A tryptophan on a β-strand, with several tyrosines nearby, marked the site engaged by an antibody Fv on the Lcl C-terminal domain-containing protein of Vitreoscilla filiformis. All structures and binding effects described here were computed, and none was measured.

Target sequence: MLLGGGAVQAQAPEQSEASRFVYSASGDAVTDTKTGRTWRRCSAGQTWNGNSCIGSMALFTHDQAIAYAQTQAGWRLPTARELGSLVDRTRSKPAINVTAFPNTSSTGYWTSSTLVGYPDYAWSVYFFVGYVNASARSTNRLHVRLVR

Starting Fv: VH: QVQLQQSDAELVKPGASVKISCKASGYLFNDVFMHWVKQKPEQGLEWIGYINLSSGKTKYNEKFKGKATLTADKSSSTAYMQLNSLTSEDSAVYFCKMEASEYWGQGTTLTVSS VL: DIVMTQSQKFMSTSLGNRVSVTCKASQNIEDFIAWFQQKPGQSPKTLIYSFGLRASGVPDRFTGSGSGTDFTLTINNVQSEDLAEYFCQQDYILSLTFGGGTKLEIK

Numbering ran sequentially along each chain. Each mutant was built on, and compared with, the best design so far, called the template.

The first mutant combined heavy-chain Tyr103Leu with light-chain Asp31Tyr. Tyr103 had grazed target Arg89, Val129 and Tyr131, and Asp31 had formed a salt bridge with target Arg81. Swapped into the template, the pair did not appreciably alter predicted binding. Leu103 made no lasting contact, and the new tyrosine lay against Arg81, possibly compensating for the lost bridge.

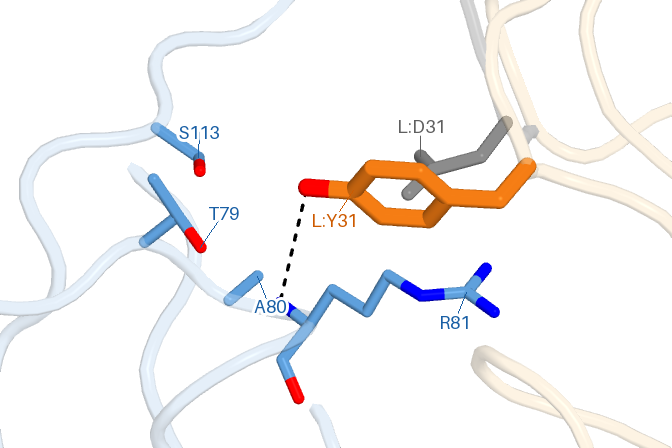
Light-chain Asp31Tyr near target Ala80 and Arg81, with the old side chain gray, the new one orange and target residues blue. These views use one predicted model apiece and draw its polar contacts as dashes; the description keeps to bonds found in a majority of the models.

Heavy-chain Tyr103Asp was next paired with light-chain Leu53Asn, where the CDR-L2 leucine had rested on helical target Gly84. With both in the sequence, predicted affinity was lower. Asp103 had no stable partner and Asn53 only skimmed the helix, so lost nonpolar contact may have contributed.

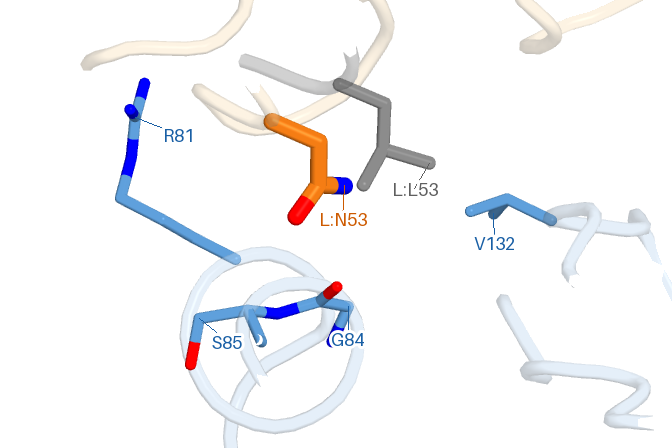
Light-chain Leu53Asn beside target Gly84, Ser85 and Val132.

Light-chain Leu53Thr and Leu94Tyr replaced the leucine at target Gly84 and a CDR-L3 leucine that met target Leu115 and Tyr118. The computed affinity of this mutant came out far behind the template's. It could not be placed reliably on the target, leaving no contacts to explain the drop.

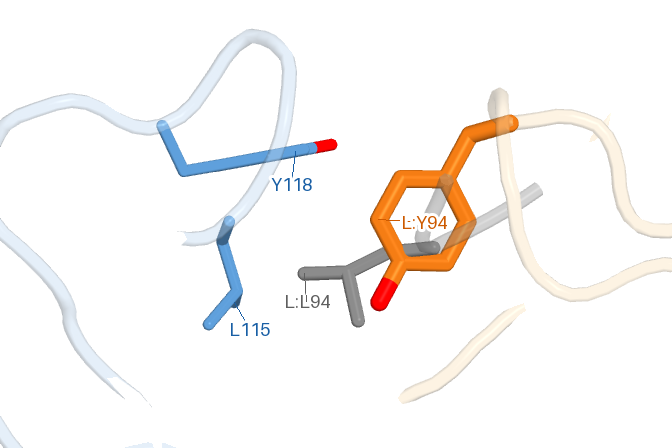
Light-chain Leu94Tyr, overlaid on the template's pose, with target Leu115 and Tyr118.

Light-chain Leu94Phe revisited that loop contact, alongside heavy-chain Glu99His at a CDR-H3 position bordering target Trp123 and Val132. The modeled complex suggested essentially no change in binding. Phe94 kept the leucine's partners and His99 settled against Trp123, so both rings appeared to be accommodated without net benefit.

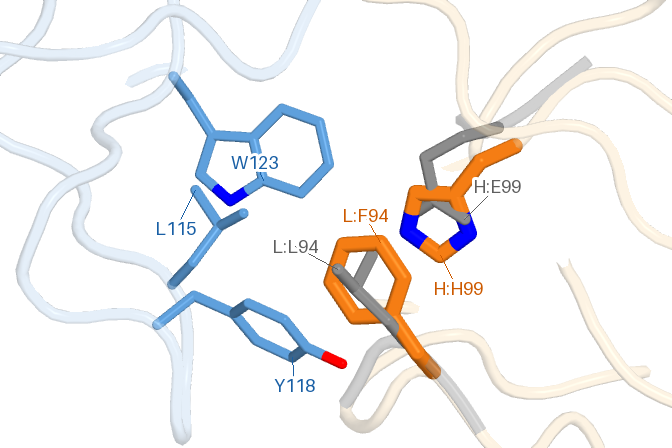
Light-chain Leu94Phe and heavy-chain Glu99His with target Leu115, Tyr118 and Trp123.

Heavy-chain Val32Tyr and light-chain Tyr92Ile altered a valine at the edge of target Asn133 and a ring lying on target Val116. Predicted binding placed the mutant below the template. Tyr32 found no consistent contact, while Ile92 still reached Val116; the contacts offered no clear cause.

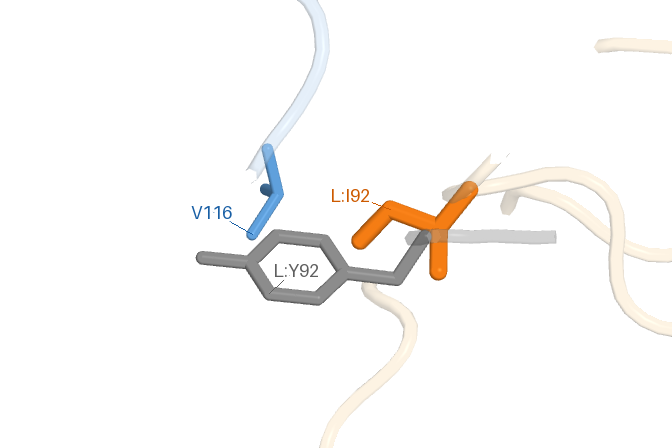
Light-chain Tyr92Ile beside target Val116.

Heavy-chain Phe29Tyr and Phe33Leu both fell in CDR-H1. Phe29 had lain across target Tyr126, Tyr131 and Asn133, and Phe33 against target Tyr121 and Ala134. Together the swaps severely impaired predicted binding, and no dependable pose emerged. An added hydroxyl or a lost ring could each have disturbed the fit to these strands.

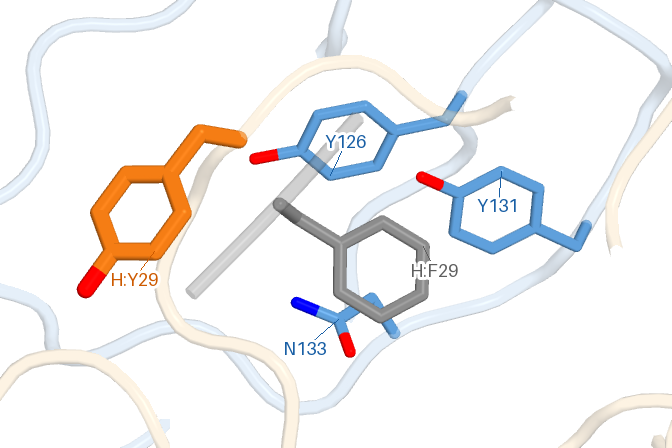
Heavy-chain Phe29Tyr among target Tyr126, Tyr131 and Asn133.

Heavy-chain Phe33Trp enlarged the ring at target Tyr121 and Ala134, and light-chain Phe32Trp enlarged the one touching target Trp123. With both present, expected affinity was higher, and this mutant became the template. Each indole retained its partners, and Trp33 added a hydrogen bond to the Ala134 backbone, which phenylalanine's ring cannot form. That bond and broader aromatic surfaces plausibly helped, although neither swap was tested alone.

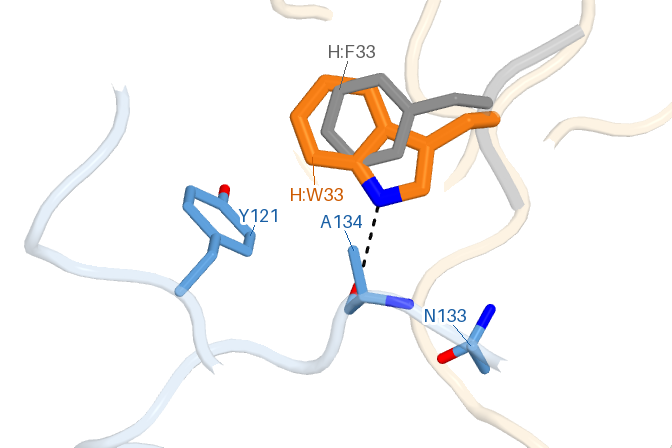
Heavy-chain Phe33Trp with target Tyr121, Asn133 and Ala134.

Heavy-chain Phe29Trp and light-chain Tyr92Trp put indoles at the contacts with target Tyr126, Tyr131 and Asn133 and with target Val116, respectively. Predicted affinity came out about even with the template's, which was retained. Both kept their partners and Trp29 donated a hydrogen bond to Asn133, but heavy-chain Leu28 left target Phe128, perhaps offsetting it.

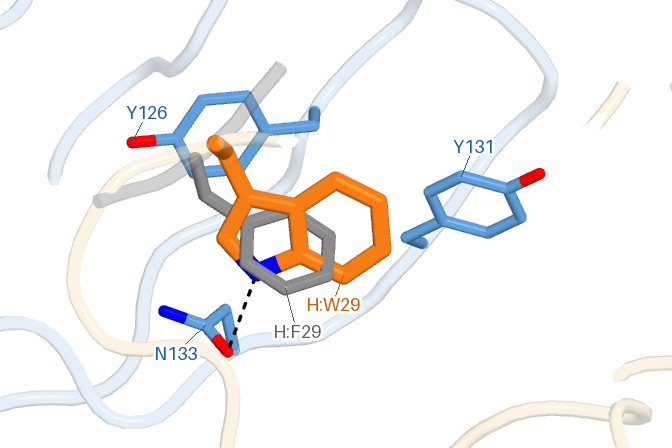
Heavy-chain Phe29Trp against target Tyr126, Tyr131 and Asn133.

Heavy-chain Ser55Asp and Glu99Gln changed a CDR-H2 serine on the fringe of target Tyr121 and the glutamate near target Trp123 and Val132. The model suggested tighter binding, and both swaps entered the template. Asp55 hydrogen-bonded to Tyr121, while Gln99 remained peripheral. The new bond, the removal of a charge beside nonpolar residues, or both could have accounted for the gain.

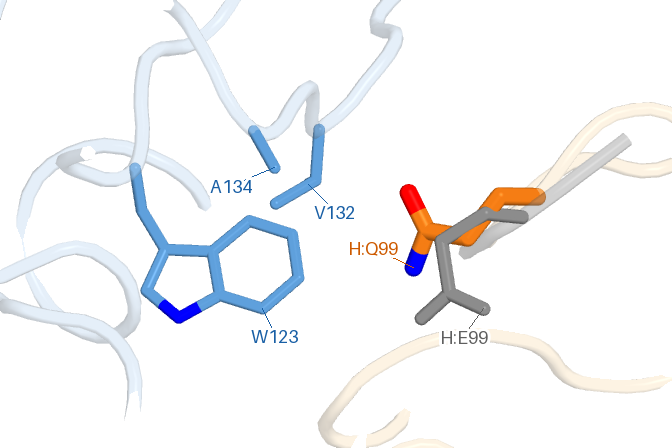
Heavy-chain Glu99Gln near target Trp123, Val132 and Ala134.

Light-chain Ile29Val and Arg54Pro involved an isoleucine with no regular target contact and a CDR-L2 arginine that brushed target Arg89. The calculation placed the mutant roughly level with the template, and it was not kept. Val29 stayed off the target and Pro54 remained marginal, consistent with the neutral result.

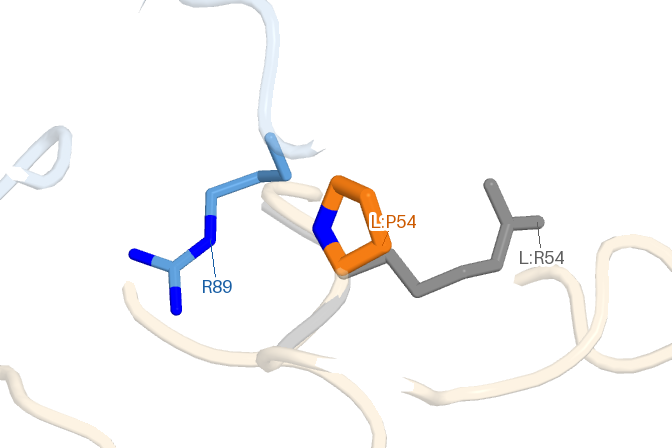
Light-chain Arg54Pro beside target Arg89.

Light-chain Arg54Pro, at the margin of target Arg89, recurred with heavy-chain Ser101Tyr, whose CDR-H3 serine had touched target Tyr131. The pair boosted predicted binding and was carried forward. Tyr101 spanned target Val129 and Tyr131, and Pro54 now pressed against Arg89, although heavy-chain Glu102 lost its salt bridge to that arginine. The proline's earlier neutral showing pointed toward the tyrosine's wider coverage, but did not exclude a joint effect.

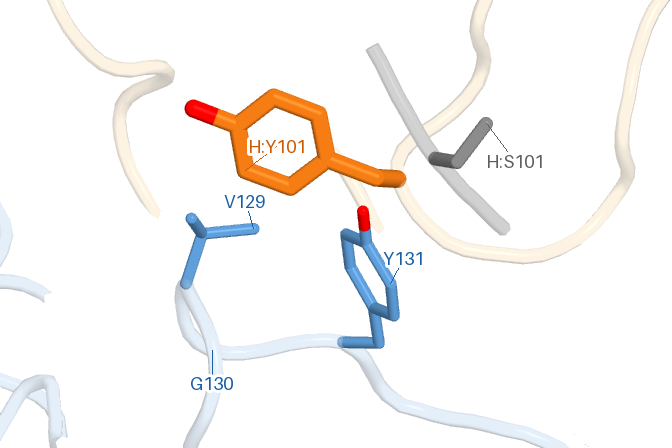
Heavy-chain Ser101Tyr with target Val129, Gly130 and Tyr131.

Light-chain Leu94Tyr and Ser95Pro changed the leucine at target Leu115 and Tyr118 and its neighbor, which just reached Tyr118. Once they were in the sequence, predicted affinity was much lower, and the binding pose was uncertain. Both Tyr94 mutants had now fared this way whereas Phe94 was tolerated, hinting at a poorly accommodated hydroxyl, though the accompanying swaps might have been responsible.

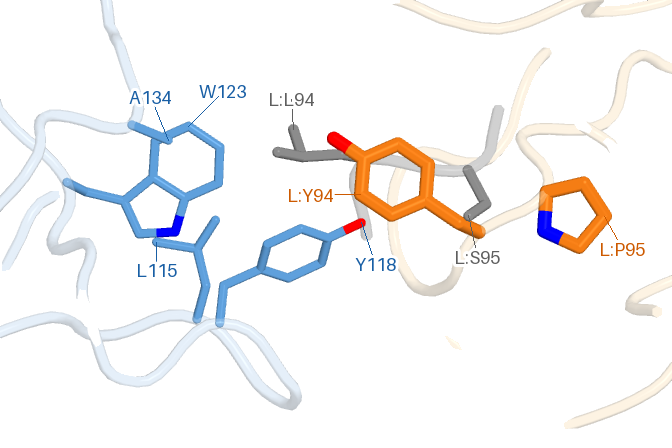
Light-chain Leu94Tyr and Ser95Pro, overlaid on the template's pose, near target Leu115 and Tyr118.

Heavy-chain Tyr50Trp and light-chain Trp32Tyr replaced a tyrosine hydrogen-bonded to target Tyr118 and the indole covering target Ala80, Trp123 and Val132. Computed affinity came out behind the template's. Trp50 preserved its interactions, while Tyr32 kept Trp123 and bonded to the target Thr114 backbone but gave up Ala80 and Val132. The pose shifted and heavy-chain Asp55 lost its bond to target Tyr121, so the cost may have been spread across the interface.

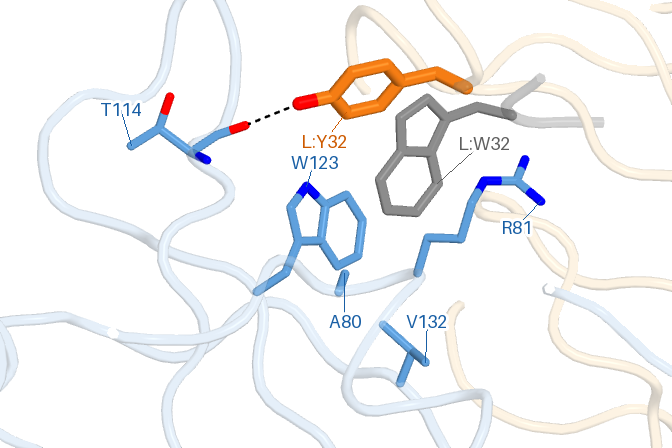
Light-chain Trp32Tyr among target Ala80, Thr114, Trp123 and Val132.

Light-chain Glu30Tyr and Tyr49Ile changed a glutamate salt-bridged to target Arg81 and a framework tyrosine hydrogen-bonded to the target Gly130 backbone. The modeled complex suggested looser binding. Tyr30 held no contact, and Ile49 touched target Arg89 instead. Losing these polar links together was a plausible cause.

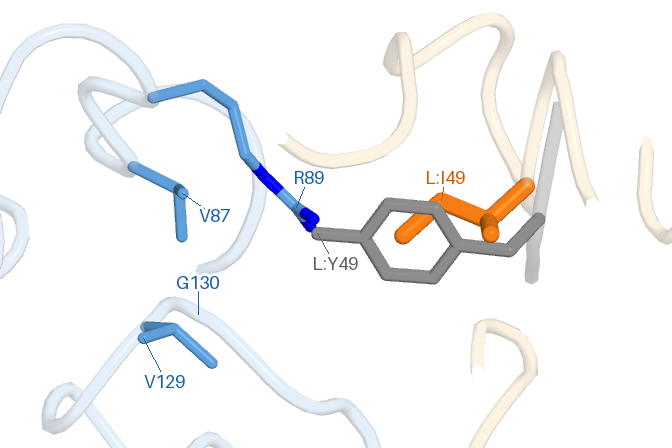
Light-chain Tyr49Ile near target Arg89, Val129 and Gly130.

Heavy-chain Tyr103Arg and light-chain Leu94Arg put charges where a ring had come to rest on target Tyr131 and a leucine met target Leu115 and Tyr118. Predicted binding placed this mutant below the template. Arg103 scarcely reached Tyr131, while Arg94 kept its neighbors, probably at the cost of holding a charge against a largely nonpolar patch.

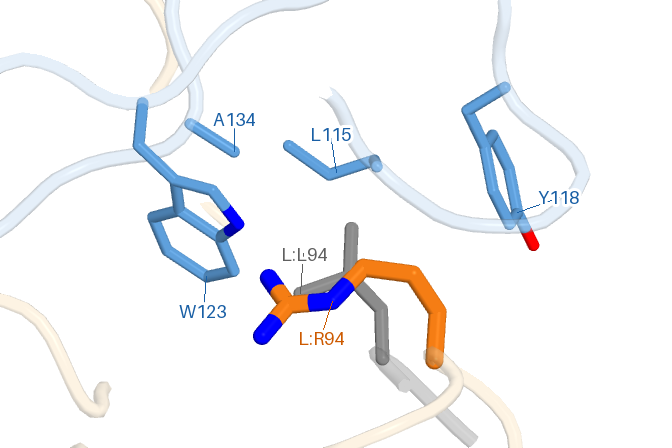
Light-chain Leu94Arg beside target Leu115 and Tyr118.

Heavy-chain Phe29Leu and light-chain Tyr49Trp altered the ring across target Tyr126, Tyr131 and Asn133 and the tyrosine bonded to target Gly130. The swaps impaired predicted binding. Leu29 no longer reached Tyr131, and Trp49 lay against target Arg89 and Val132 without the backbone bond. Either loss could have mattered, although the first mutant had shed that bond without a net penalty.

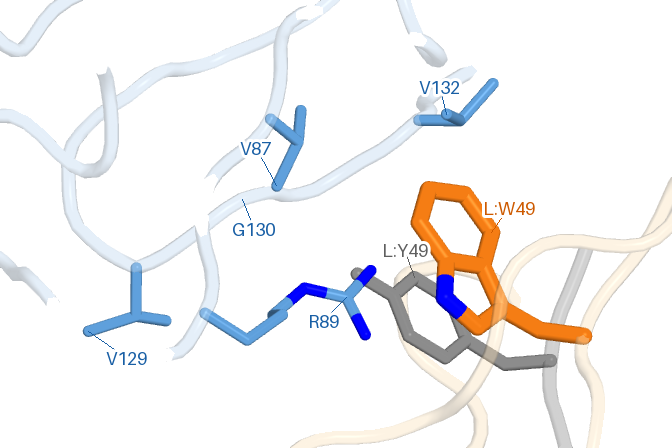
Light-chain Tyr49Trp with target Arg89, Gly130 and Val132.

The best design carried heavy-chain Phe33Trp, Ser55Asp, Glu99Gln and Ser101Tyr with light-chain Phe32Trp and Arg54Pro. It was predicted to bind far better than the starting Fv, with a confidently modeled interface.

Final sequence: VH: QVQLQQSDAELVKPGASVKISCKASGYLFNDVWMHWVKQKPEQGLEWIGYINLSDGKTKYNEKFKGKATLTADKSSSTAYMQLNSLTSEDSAVYFCKMQAYEYWGQGTTLTVSS VL: DIVMTQSQKFMSTSLGNRVSVTCKASQNIEDWIAWFQQKPGQSPKTLIYSFGLPASGVPDRFTGSGSGTDFTLTINNVQSEDLAEYFCQQDYILSLTFGGGTKLEIK

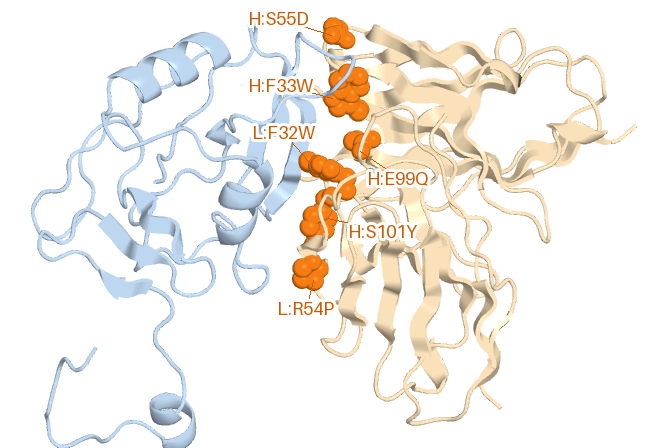
The final complex, with the target pale blue, the binder pale orange and side chains differing from the start as orange spheres.

Overall, the predictions favored broad aromatic coverage of the target's strands: heavy-chain Trp33 at Tyr121 and Ala134, light-chain Trp32 at Ala80, Trp123 and Val132, heavy-chain Tyr101 at Val129 and Tyr131, and phenylalanine or tryptophan at heavy-chain 29 over Tyr126, Tyr131 and Asn133. Around this core they favored polar partners, with heavy-chain Asp55 at target Tyr121, light-chain Tyr49 at the target Gly130 backbone, and light-chain Glu30 at target Arg81. The target's Leu115 and Tyr118 suited leucine or phenylalanine at light-chain 94. Because swaps always came in pairs, the warnings were tentative: the predictions disfavored tyrosine or arginine at light-chain 94, small polar residues at light-chain 53, charges at heavy-chain 103, and aliphatic replacements for the rings at heavy-chain 29 and 33 or light-chain 49 and 92.